# Mutation series on a minibinder against a Betaproteobacteria adhesin

The target was an adhesin from Betaproteobacteria.

Target sequence: MIRSYLSILLLATSLFVKSSLAQAVEPLVFTCVRAEQQYTETYEFRIDPATKNQKAKVFVDGRDLDRTDEMGGQVVRSVVMSKDAALISIQADFLPERYDGVQYGPGLVSTFINVHLLTGRLIKTETIQGGILSATLGNGTQTYQEQCAVMKRSAP

Starting binder sequence: GMTLSEILYKIIRQARSGKPEDIAEARRYAKAYGKHVLLLLKFFLWRFPSNKSRKNMQAIIEAAES

Folding the sequences together gives this model.
Amino acid sequence: MIRSYLSILLLATSLFVKSSLAQAVEPLVFTCVRAEQQYTETYEFRIDPATKNQKAKVFVDGRDLDRTDEMGGQVVRSVVMSKDAALISIQADFLPERYDGVQYGPGLVSTFINVHLLTGRLIKTETIQGGILSATLGNGTQTYQEQCAVMKRSAP
Amino acid sequence: GMTLSEILYKIIRQARSGKPEDIAEARRYAKAYGKHVLLLLKFFLWRFPSNKSRKNMQAIIEAAES
């Protein structure tokens, strides 16, 4: 009698936990197009949601956006997902450089990506500050618009 | 002539276009400027989204290194 109620409670608890785990977000994959005056560039944009052992990951044409080399590092600082949008913040830090007899300080490129999931519109804002890039191209913010295919959630 | 900024933006556009004549011209500019553009081209490699445009830029960078 009391044992029967305990069994029902344990089953209900297990079902709730399983249901919550079964609702984990699947990877999002977009095919995006940047159209310019004389060319079109197409690439795959992939967002892998966070797991218990790994933060959310972002890939472009299969390349991890988190990377480091002898010139500096790039990190995806945040991925915010909703029904309507994916919001991605990226920071690239470039080491100081000596170039053509001139010493340049560290450089920073901040990138914010807003993907509207229902329409596939992608707005990318890039801001260049400091370093040889700023000295050559100027400080400033530029905004680009791209079109991505409207994507369905799917497993690899 | 073109300024360093103008040369860099031209090379970047040519790498993204991927047309053989554009890549050949970009490689000639990159070779002619050598180390003066090499570091800057390597910075732009991080910002190319497609694997195709990155391979084109690598070929241009190789010319600057030669």
């Amino acid at each position: 009698m009391i044992r029967s109620y305990l069994s029902i409670l344990l089953l209900a608890t297990s079902l709730f936990v399983k249901s919550s785990l079964a609702q984990a977000v699947e990877p999002l994959v977009f095919t995006c197009v940047r159209a310019e005056q004389q060319y079109t560039e197409t690439y795959e944009f992939r967002i892998d949601p966070a797991t218990k052992n790994q933060k959310a990951k972002v890939f472009v044409d299969g390349r991890d956006l988190d990377r480091t080399d002898e010139m500096g590092g790039q990190v995806v600082r945040s991925v915010v997902m909703s029904k309507d949008a994916a919001l991605i913040s990226i920071q690239a830090d470039f080491l100081p450089e000596r170039y053509d007899g001139v010493q340049y300080g560290p450089g920073l490129v901040s990138t914010f990506i807003n993907v509207h999931l229902l329409t596939g519109r992608l707005i990318k804002t890039e801001t260049i500050q400091g370093g040889i890039l700023s000295a050559t191209l100027g400080n400033g913010t530029q905004t680009y618009q791209e079109q991505c295919a409207v994507m369905k959630r799917s497993a690899p | 002539g073109m300024t360093l900024s103008e040369i860099l933006y031209k090379i970047i556009r040519q790498a993204r276009s991927g047309k053989p004549e554009d890549i050949a011209e970009a490689r000639r500019y990159a070779k002619a400027y050598g180390k003066h553009v090499l570091l800057l081209l390597k910075f732009f490699l991080w910002r190319f989204p497609s694997n195709k445009s990155r391979k084109n830029m690598q070929a241009i960078i190789e010319a600057a290194e030669s």

All structures and changes in binding were predicted by computation, and none was checked by measurement.

## 1. W46K

The predicted binding outcome for W46K, compared with the starting design, was a wash. On binder helix 3, W46 had lain against target R67, D69, the M71 to Q74 stretch and F94, with hydrogen bonds to R67 and D69. Lysine replaced all this with a salt bridge to D69, which may have offset the lost packing. The starting design remained the current lead.

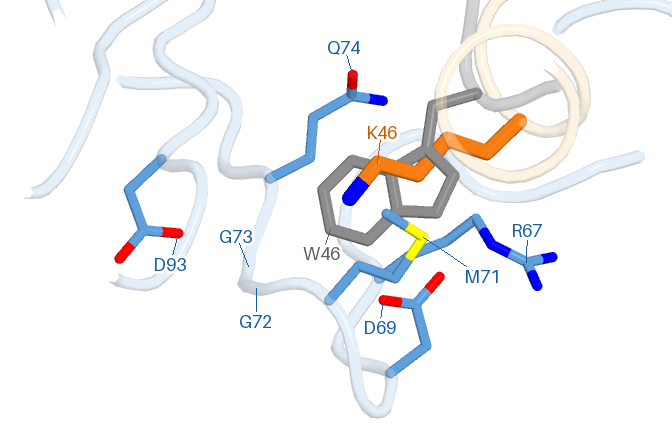
W46K near target R67, D69, M71 and Q74, with the old side chain in gray, the new one in orange and target residues in blue. Dashes in these pictures mark polar contacts in a single prediction; the text follows the consensus of the predictions, so the two can differ.

## 2. R54W

R54W was flagged as making little difference to predicted affinity. R54, on binder helix 4, had rested against target R63, close to the like charges of both R63 and R67. Tryptophan removed that charge and kept the R63 contact, while binder W46 lost its contacts with target D69. Any relief of repulsion brought no net benefit, and the mutation was dropped.

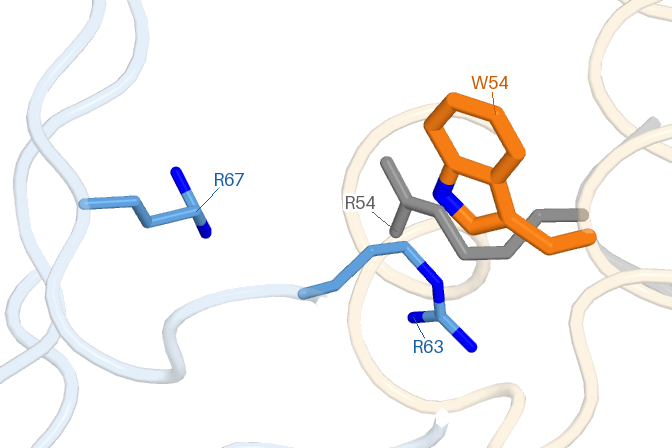
R54W beside target R63 and R67.

## 3. S5T/N51H

With S5T/N51H, the binder's modelled hold on the target was far looser, and the candidate could not be placed reliably. S5, on binder helix 1, had only grazed target T136 and L137, whereas N51, on helix 4, had hydrogen-bonded to target D61 and R63. Disruption of those bonds by a bulkier ring seemed the likelier cause, though neither mutation was tried alone.

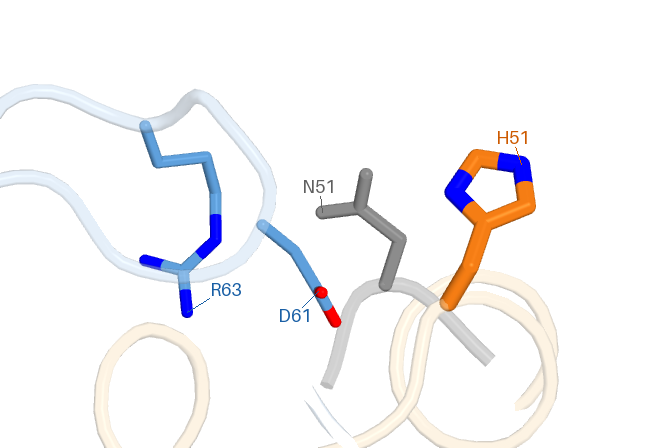
N51H beside target D61 and R63.

## 4. R47F

Against the current lead, R47F gave a large predicted gain in binding. R47, on binder helix 3, had formed a salt bridge with target E126. Phenylalanine gave that up and settled against target A92, F94 and V109, while binder R13 gained a hydrogen bond to target Q38. Covering this nonpolar patch was probably worth more than the ion pair, whose partners must shed water to meet. R47F was carried forward as the current lead.

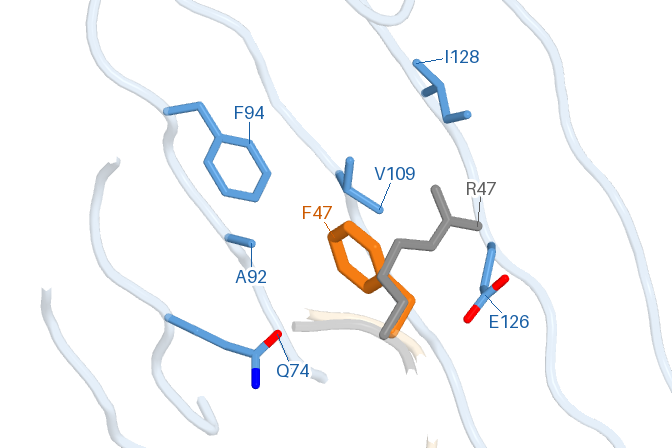
R47F among target A92, F94, V109 and E126.

## 5. N51D/R54V

N51D/R54V was flagged for a large predicted loss of affinity, with no dependable bound structure. On binder helix 4, N51 had hydrogen-bonded to target D61 and R63, and R54 had leaned on R63. Aspartate lacks the side-chain hydrogen-bond donor of asparagine and would bring a negative charge next to D61. That was a plausible cause, but the valine, a poor helix former, could also have contributed.

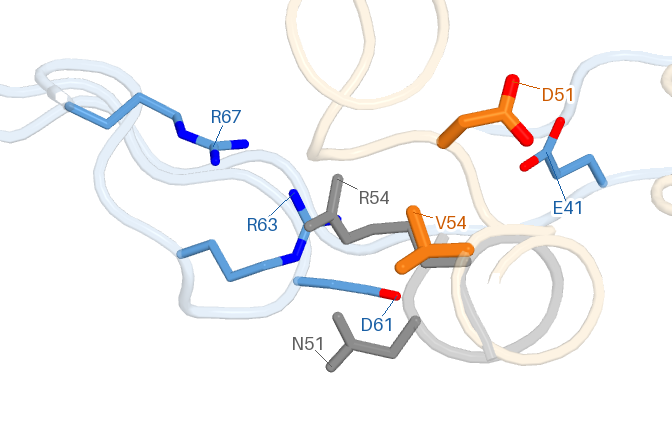
N51D/R54V laid onto the earlier design's pose, near target D61, R63 and R67.

## 6. L38V/S50A

The expected effect of L38V/S50A was a much looser hold, and no convincing binding position emerged. L38, on binder helix 3, had made only glancing contact with target Y99. S50, in a binder loop, had hydrogen-bonded to target E41 through both backbone and side chain. Alanine removed the hydroxyl and valine may have weakened the helix, but their effects could not be separated.

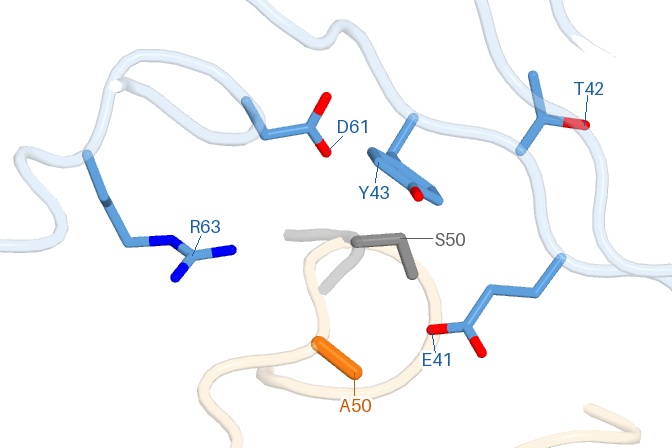
S50A laid onto the earlier design's pose, near target E41, Y43 and R63.

## 7. K42F/F47W

For K42F/F47W, the computed outcome relative to the current lead was a large loss of binding. On binder helix 3, K42 had touched target M71, but F42 found no stable partner. W47 left the target's A92, F94 and V109 patch to hydrogen-bond with E126 and touch L137. The binder shifted, and its R16 lost the salt bridge to target E41. The indole may have been too large for the site that held phenylalanine.

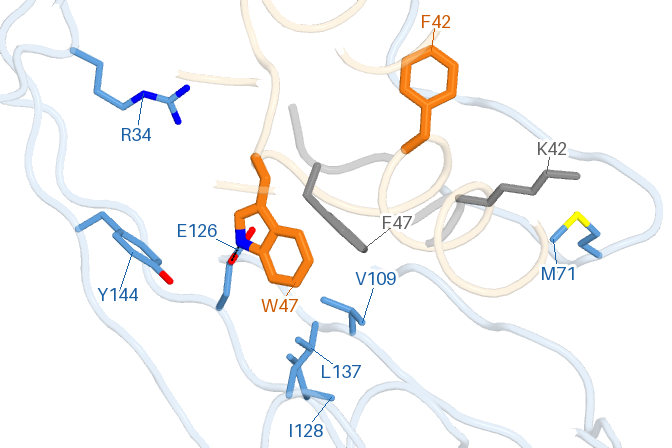
K42F/F47W with target M71, V109, E126 and L137.

## 8. L40P/F43Y

L40P/F43Y was flagged for a predicted affinity gain. On binder helix 3, P40 kept the leucine's contacts with target I132 and T136. Binder Y43 stayed against target M71, F94, I132 and L133, as phenylalanine had, and added a hydrogen bond to E97. Binder L8 also gained contact with target T136 and L137, although the hydrogen bonds from binder H36 to target Y99 and from binder W46 to target D69 were lost.

Tyrosine seemed well suited to a nonpolar patch with an acidic rim, but proline could have helped by adjusting the helix. Both mutations joined R47F in the current lead.

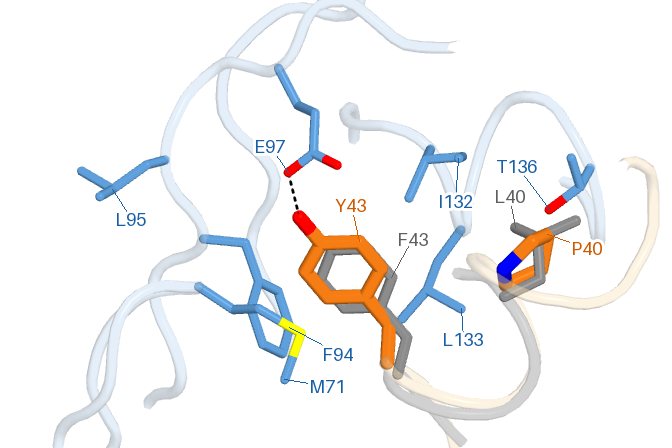
L40P/F43Y with target M71, F94, E97, I132, L133 and T136.

## 9. Y43R

Y43R left the binder's predicted grip far looser. At this helix 3 position, arginine still touched target M71 and F94 and replaced the hydrogen bond to E97 with a salt bridge, but it lost the tyrosine's contacts with I132 and L133. Contacts along binder helix 1 also rearranged. Pairing with the acid apparently could not substitute for an aromatic ring spanning the nonpolar surface.

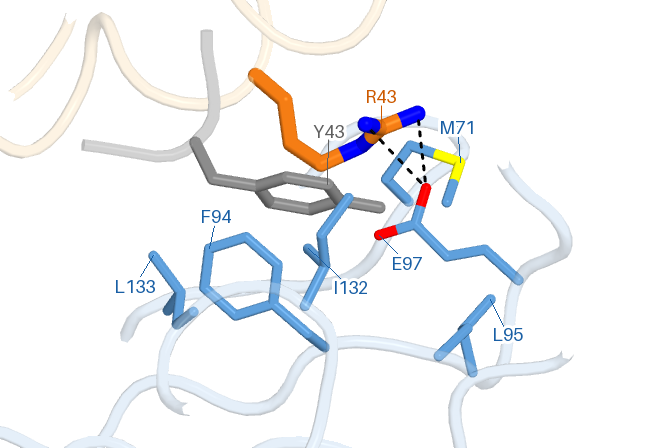
Y43R with target M71, F94, E97, I132 and L133.

## 10. S17F/Y43S

Set against the current lead, S17F/Y43S came out as a large loss in predicted binding, without a trustworthy model of the complex. S17, on binder helix 1, had scarcely reached target Q38 and Y39. Serine at binder position 43 would be too short to cover target M71, F94, I132 and L133 as tyrosine had. This agreed with a need for the ring, though the added bulk of F17 remained a possible factor.

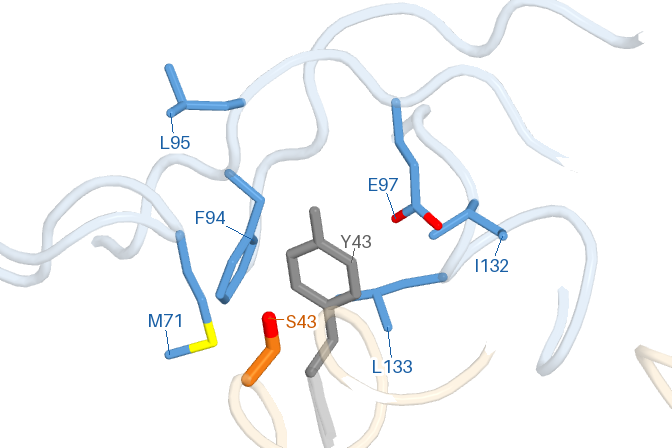
Y43S with target M71, F94, E97, I132 and L133.

## 11. F48L

F48L registered as neutral for predicted affinity. F48, in the binder loop after helix 3, had hydrogen-bonded to target R63 through its backbone, and leucine retained only a faint contact there. The aromatic side chain appeared to contribute little to the interface. The current lead kept F48.

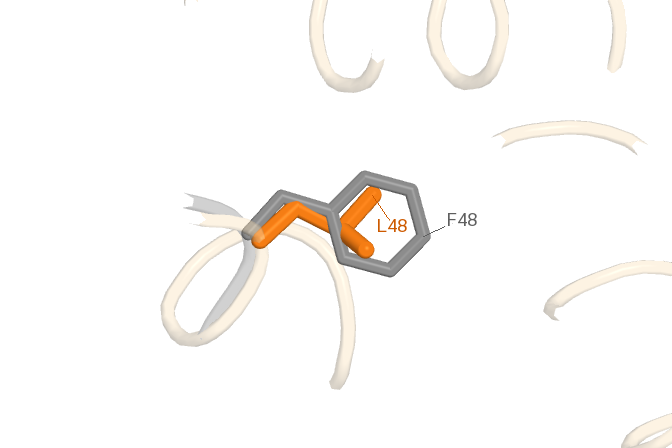
F48L, with no target residue close enough to be drawn.

## 12. F44I

After F44I, the modelled hold was neither tighter nor looser. Isoleucine met target L133 and L137 from binder helix 3, just as phenylalanine had. These leucines seemed content with a hydrophobic partner, aromatic or not. The mutation was not carried forward.

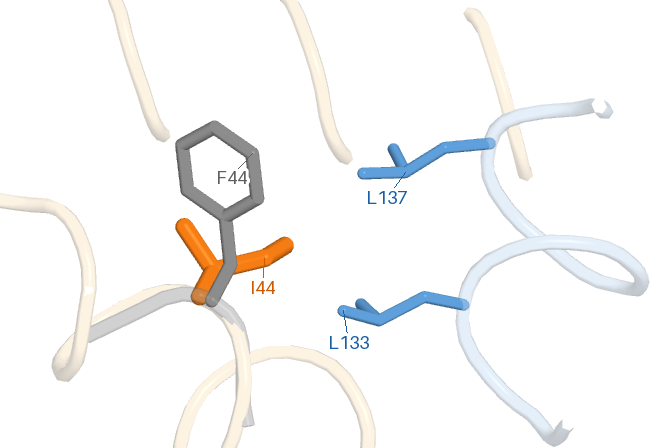
F44I against target L133 and L137.

## 13. F47W/R54L

The predicted binding outcome for F47W/R54L was a loss relative to the current lead. Binder W47 again left target A92, F94 and V109, this time for L133 and L137. Binder L54 kept contact with target R63 while shedding the like charge. Since R54W alone had been neutral, suspicion fell mainly on the displaced ring at position 47, although this candidate did not isolate it.

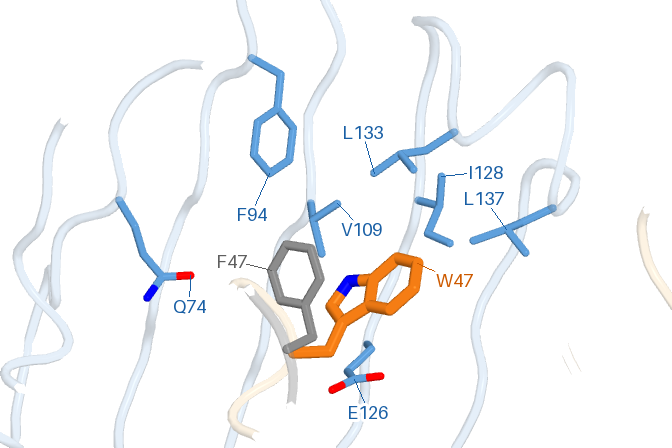
F47W with target F94, V109, L133 and L137.

## 14. L38F

L38F was flagged as leaving computed affinity about the same. Like leucine, phenylalanine only brushed target Y99 from binder helix 3. Binder K42 regained contact with target M71, without evident benefit. Position 38 seemed too peripheral to make use of a larger side chain, and the current lead stood.

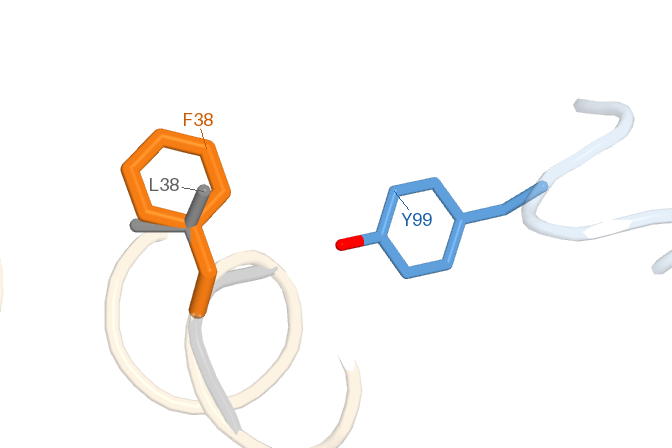
L38F near target Y99.

## 15. I12F/R54E

I12F/R54E made the predicted hold much looser, leaving the bound arrangement uncertain. I12, on binder helix 1, had sat against target L137, where a larger ring may have caused crowding. Glutamate at binder position 54 might have been expected to suit target R63 and R67 better than arginine did. The earlier contacts did not settle why the pair fared so poorly.

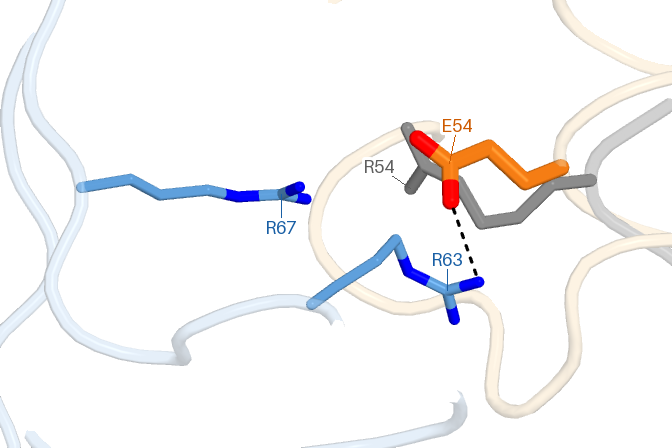
R54E near target R63 and R67.

## 16. R16G/P49E

Compared with the current lead, R16G/P49E produced a loss in computed binding. On binder helix 1, glycine gave up the salt bridge from R16 to target E41, along with its packing and hydrogen bond to Y39. In the binder loop, E49 kept the proline's contacts with target E41, Y43 and R63 and added a salt bridge to K124, but lay near the like charge of E146. The lost arginine contacts, a more flexible helix or that repulsion could have outweighed the new ion pair.

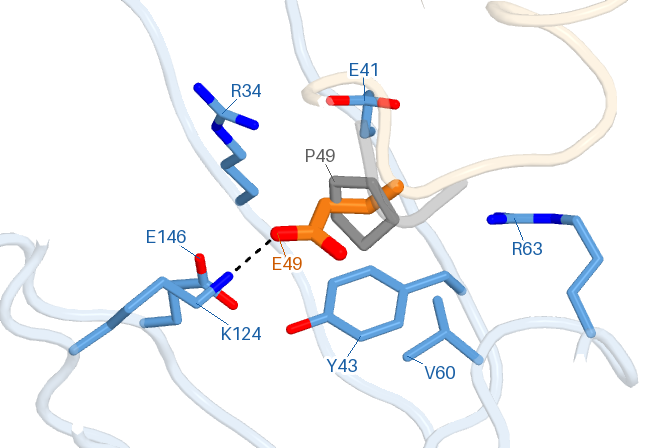
P49E with target E41, Y43, R63, K124 and E146.

## 17. Y9R/R13W

Y9R/R13W was flagged as having no clear effect on predicted affinity. On binder helix 1, R9 kept the tyrosine's contact with target L137 and added a hydrogen bond to its backbone. W13 matched the arginine in touching target Q38 and Y39 and hydrogen-bonding to Q38. Binder S50 lost a hydrogen bond to target E41. The largely preserved contacts were consistent with the even result, and neither mutation was kept.

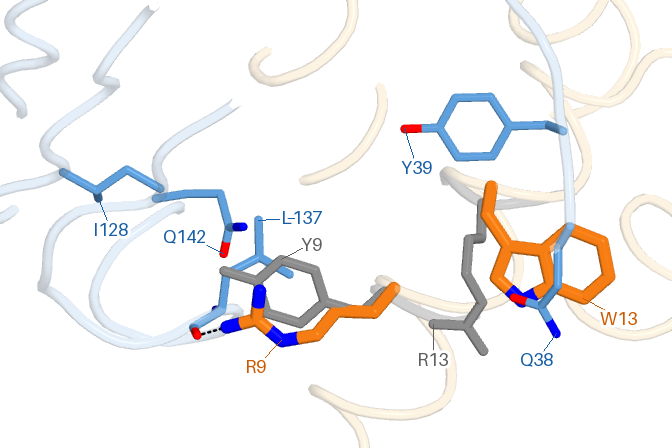
Y9R/R13W with target Q38, Y39 and L137.

## The best design and what the predictions favored

The best design of the series carried L40P/F43Y/R47F. It ranked far above the starting design in predicted binding, and its interface was modelled with confidence.

Final binder sequence: GMTLSEILYKIIRQARSGKPEDIAEARRYAKAYGKHVLLPLKYFLWFFPSNKSRKNMQAIIEAAES

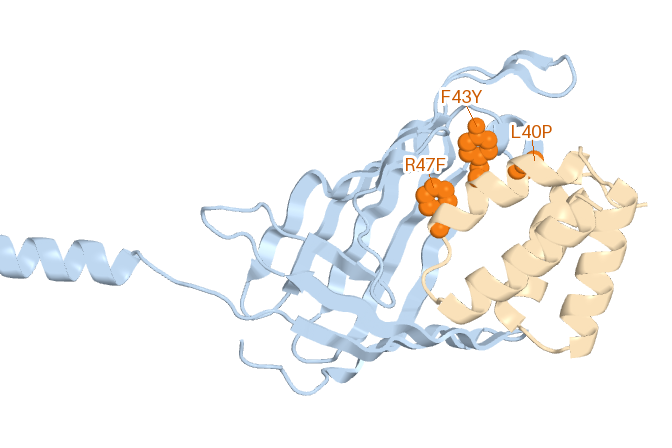
The whole final complex, with the target in pale blue, the binder in pale orange and the side chains of L40P/F43Y/R47F as orange spheres.

The predictions chiefly favored well-fitted aromatic rings on binder helix 3. At position 47, phenylalanine covered target A92, F94 and V109, a patch that arginine and tryptophan missed. At position 43, the favored residue was tyrosine, introduced together with P40, which spanned target M71, F94, I132 and L133 while hydrogen-bonding to E97. At both positions, an arginine salt bridge was a poor substitute for the ring.

Around this core, the favored designs kept hydrophobic contact with target L133, T136 and L137, with either phenylalanine or isoleucine serving at binder position 44. They also kept polar partners for the target's charged residues: binder R16 and S50 at E41, and binder N51 at D61 and R63. Support for those polar positions came only from paired mutations. Binder positions 9, 13, 38, 46, 48 and 54 each tolerated at least one substitution without a clear predicted change, even the broadly contacting W46.

The predictions argued against losing the ring at binder position 43 and, less conclusively, against enlarging F47, removing the side chain of R16 or replacing N51.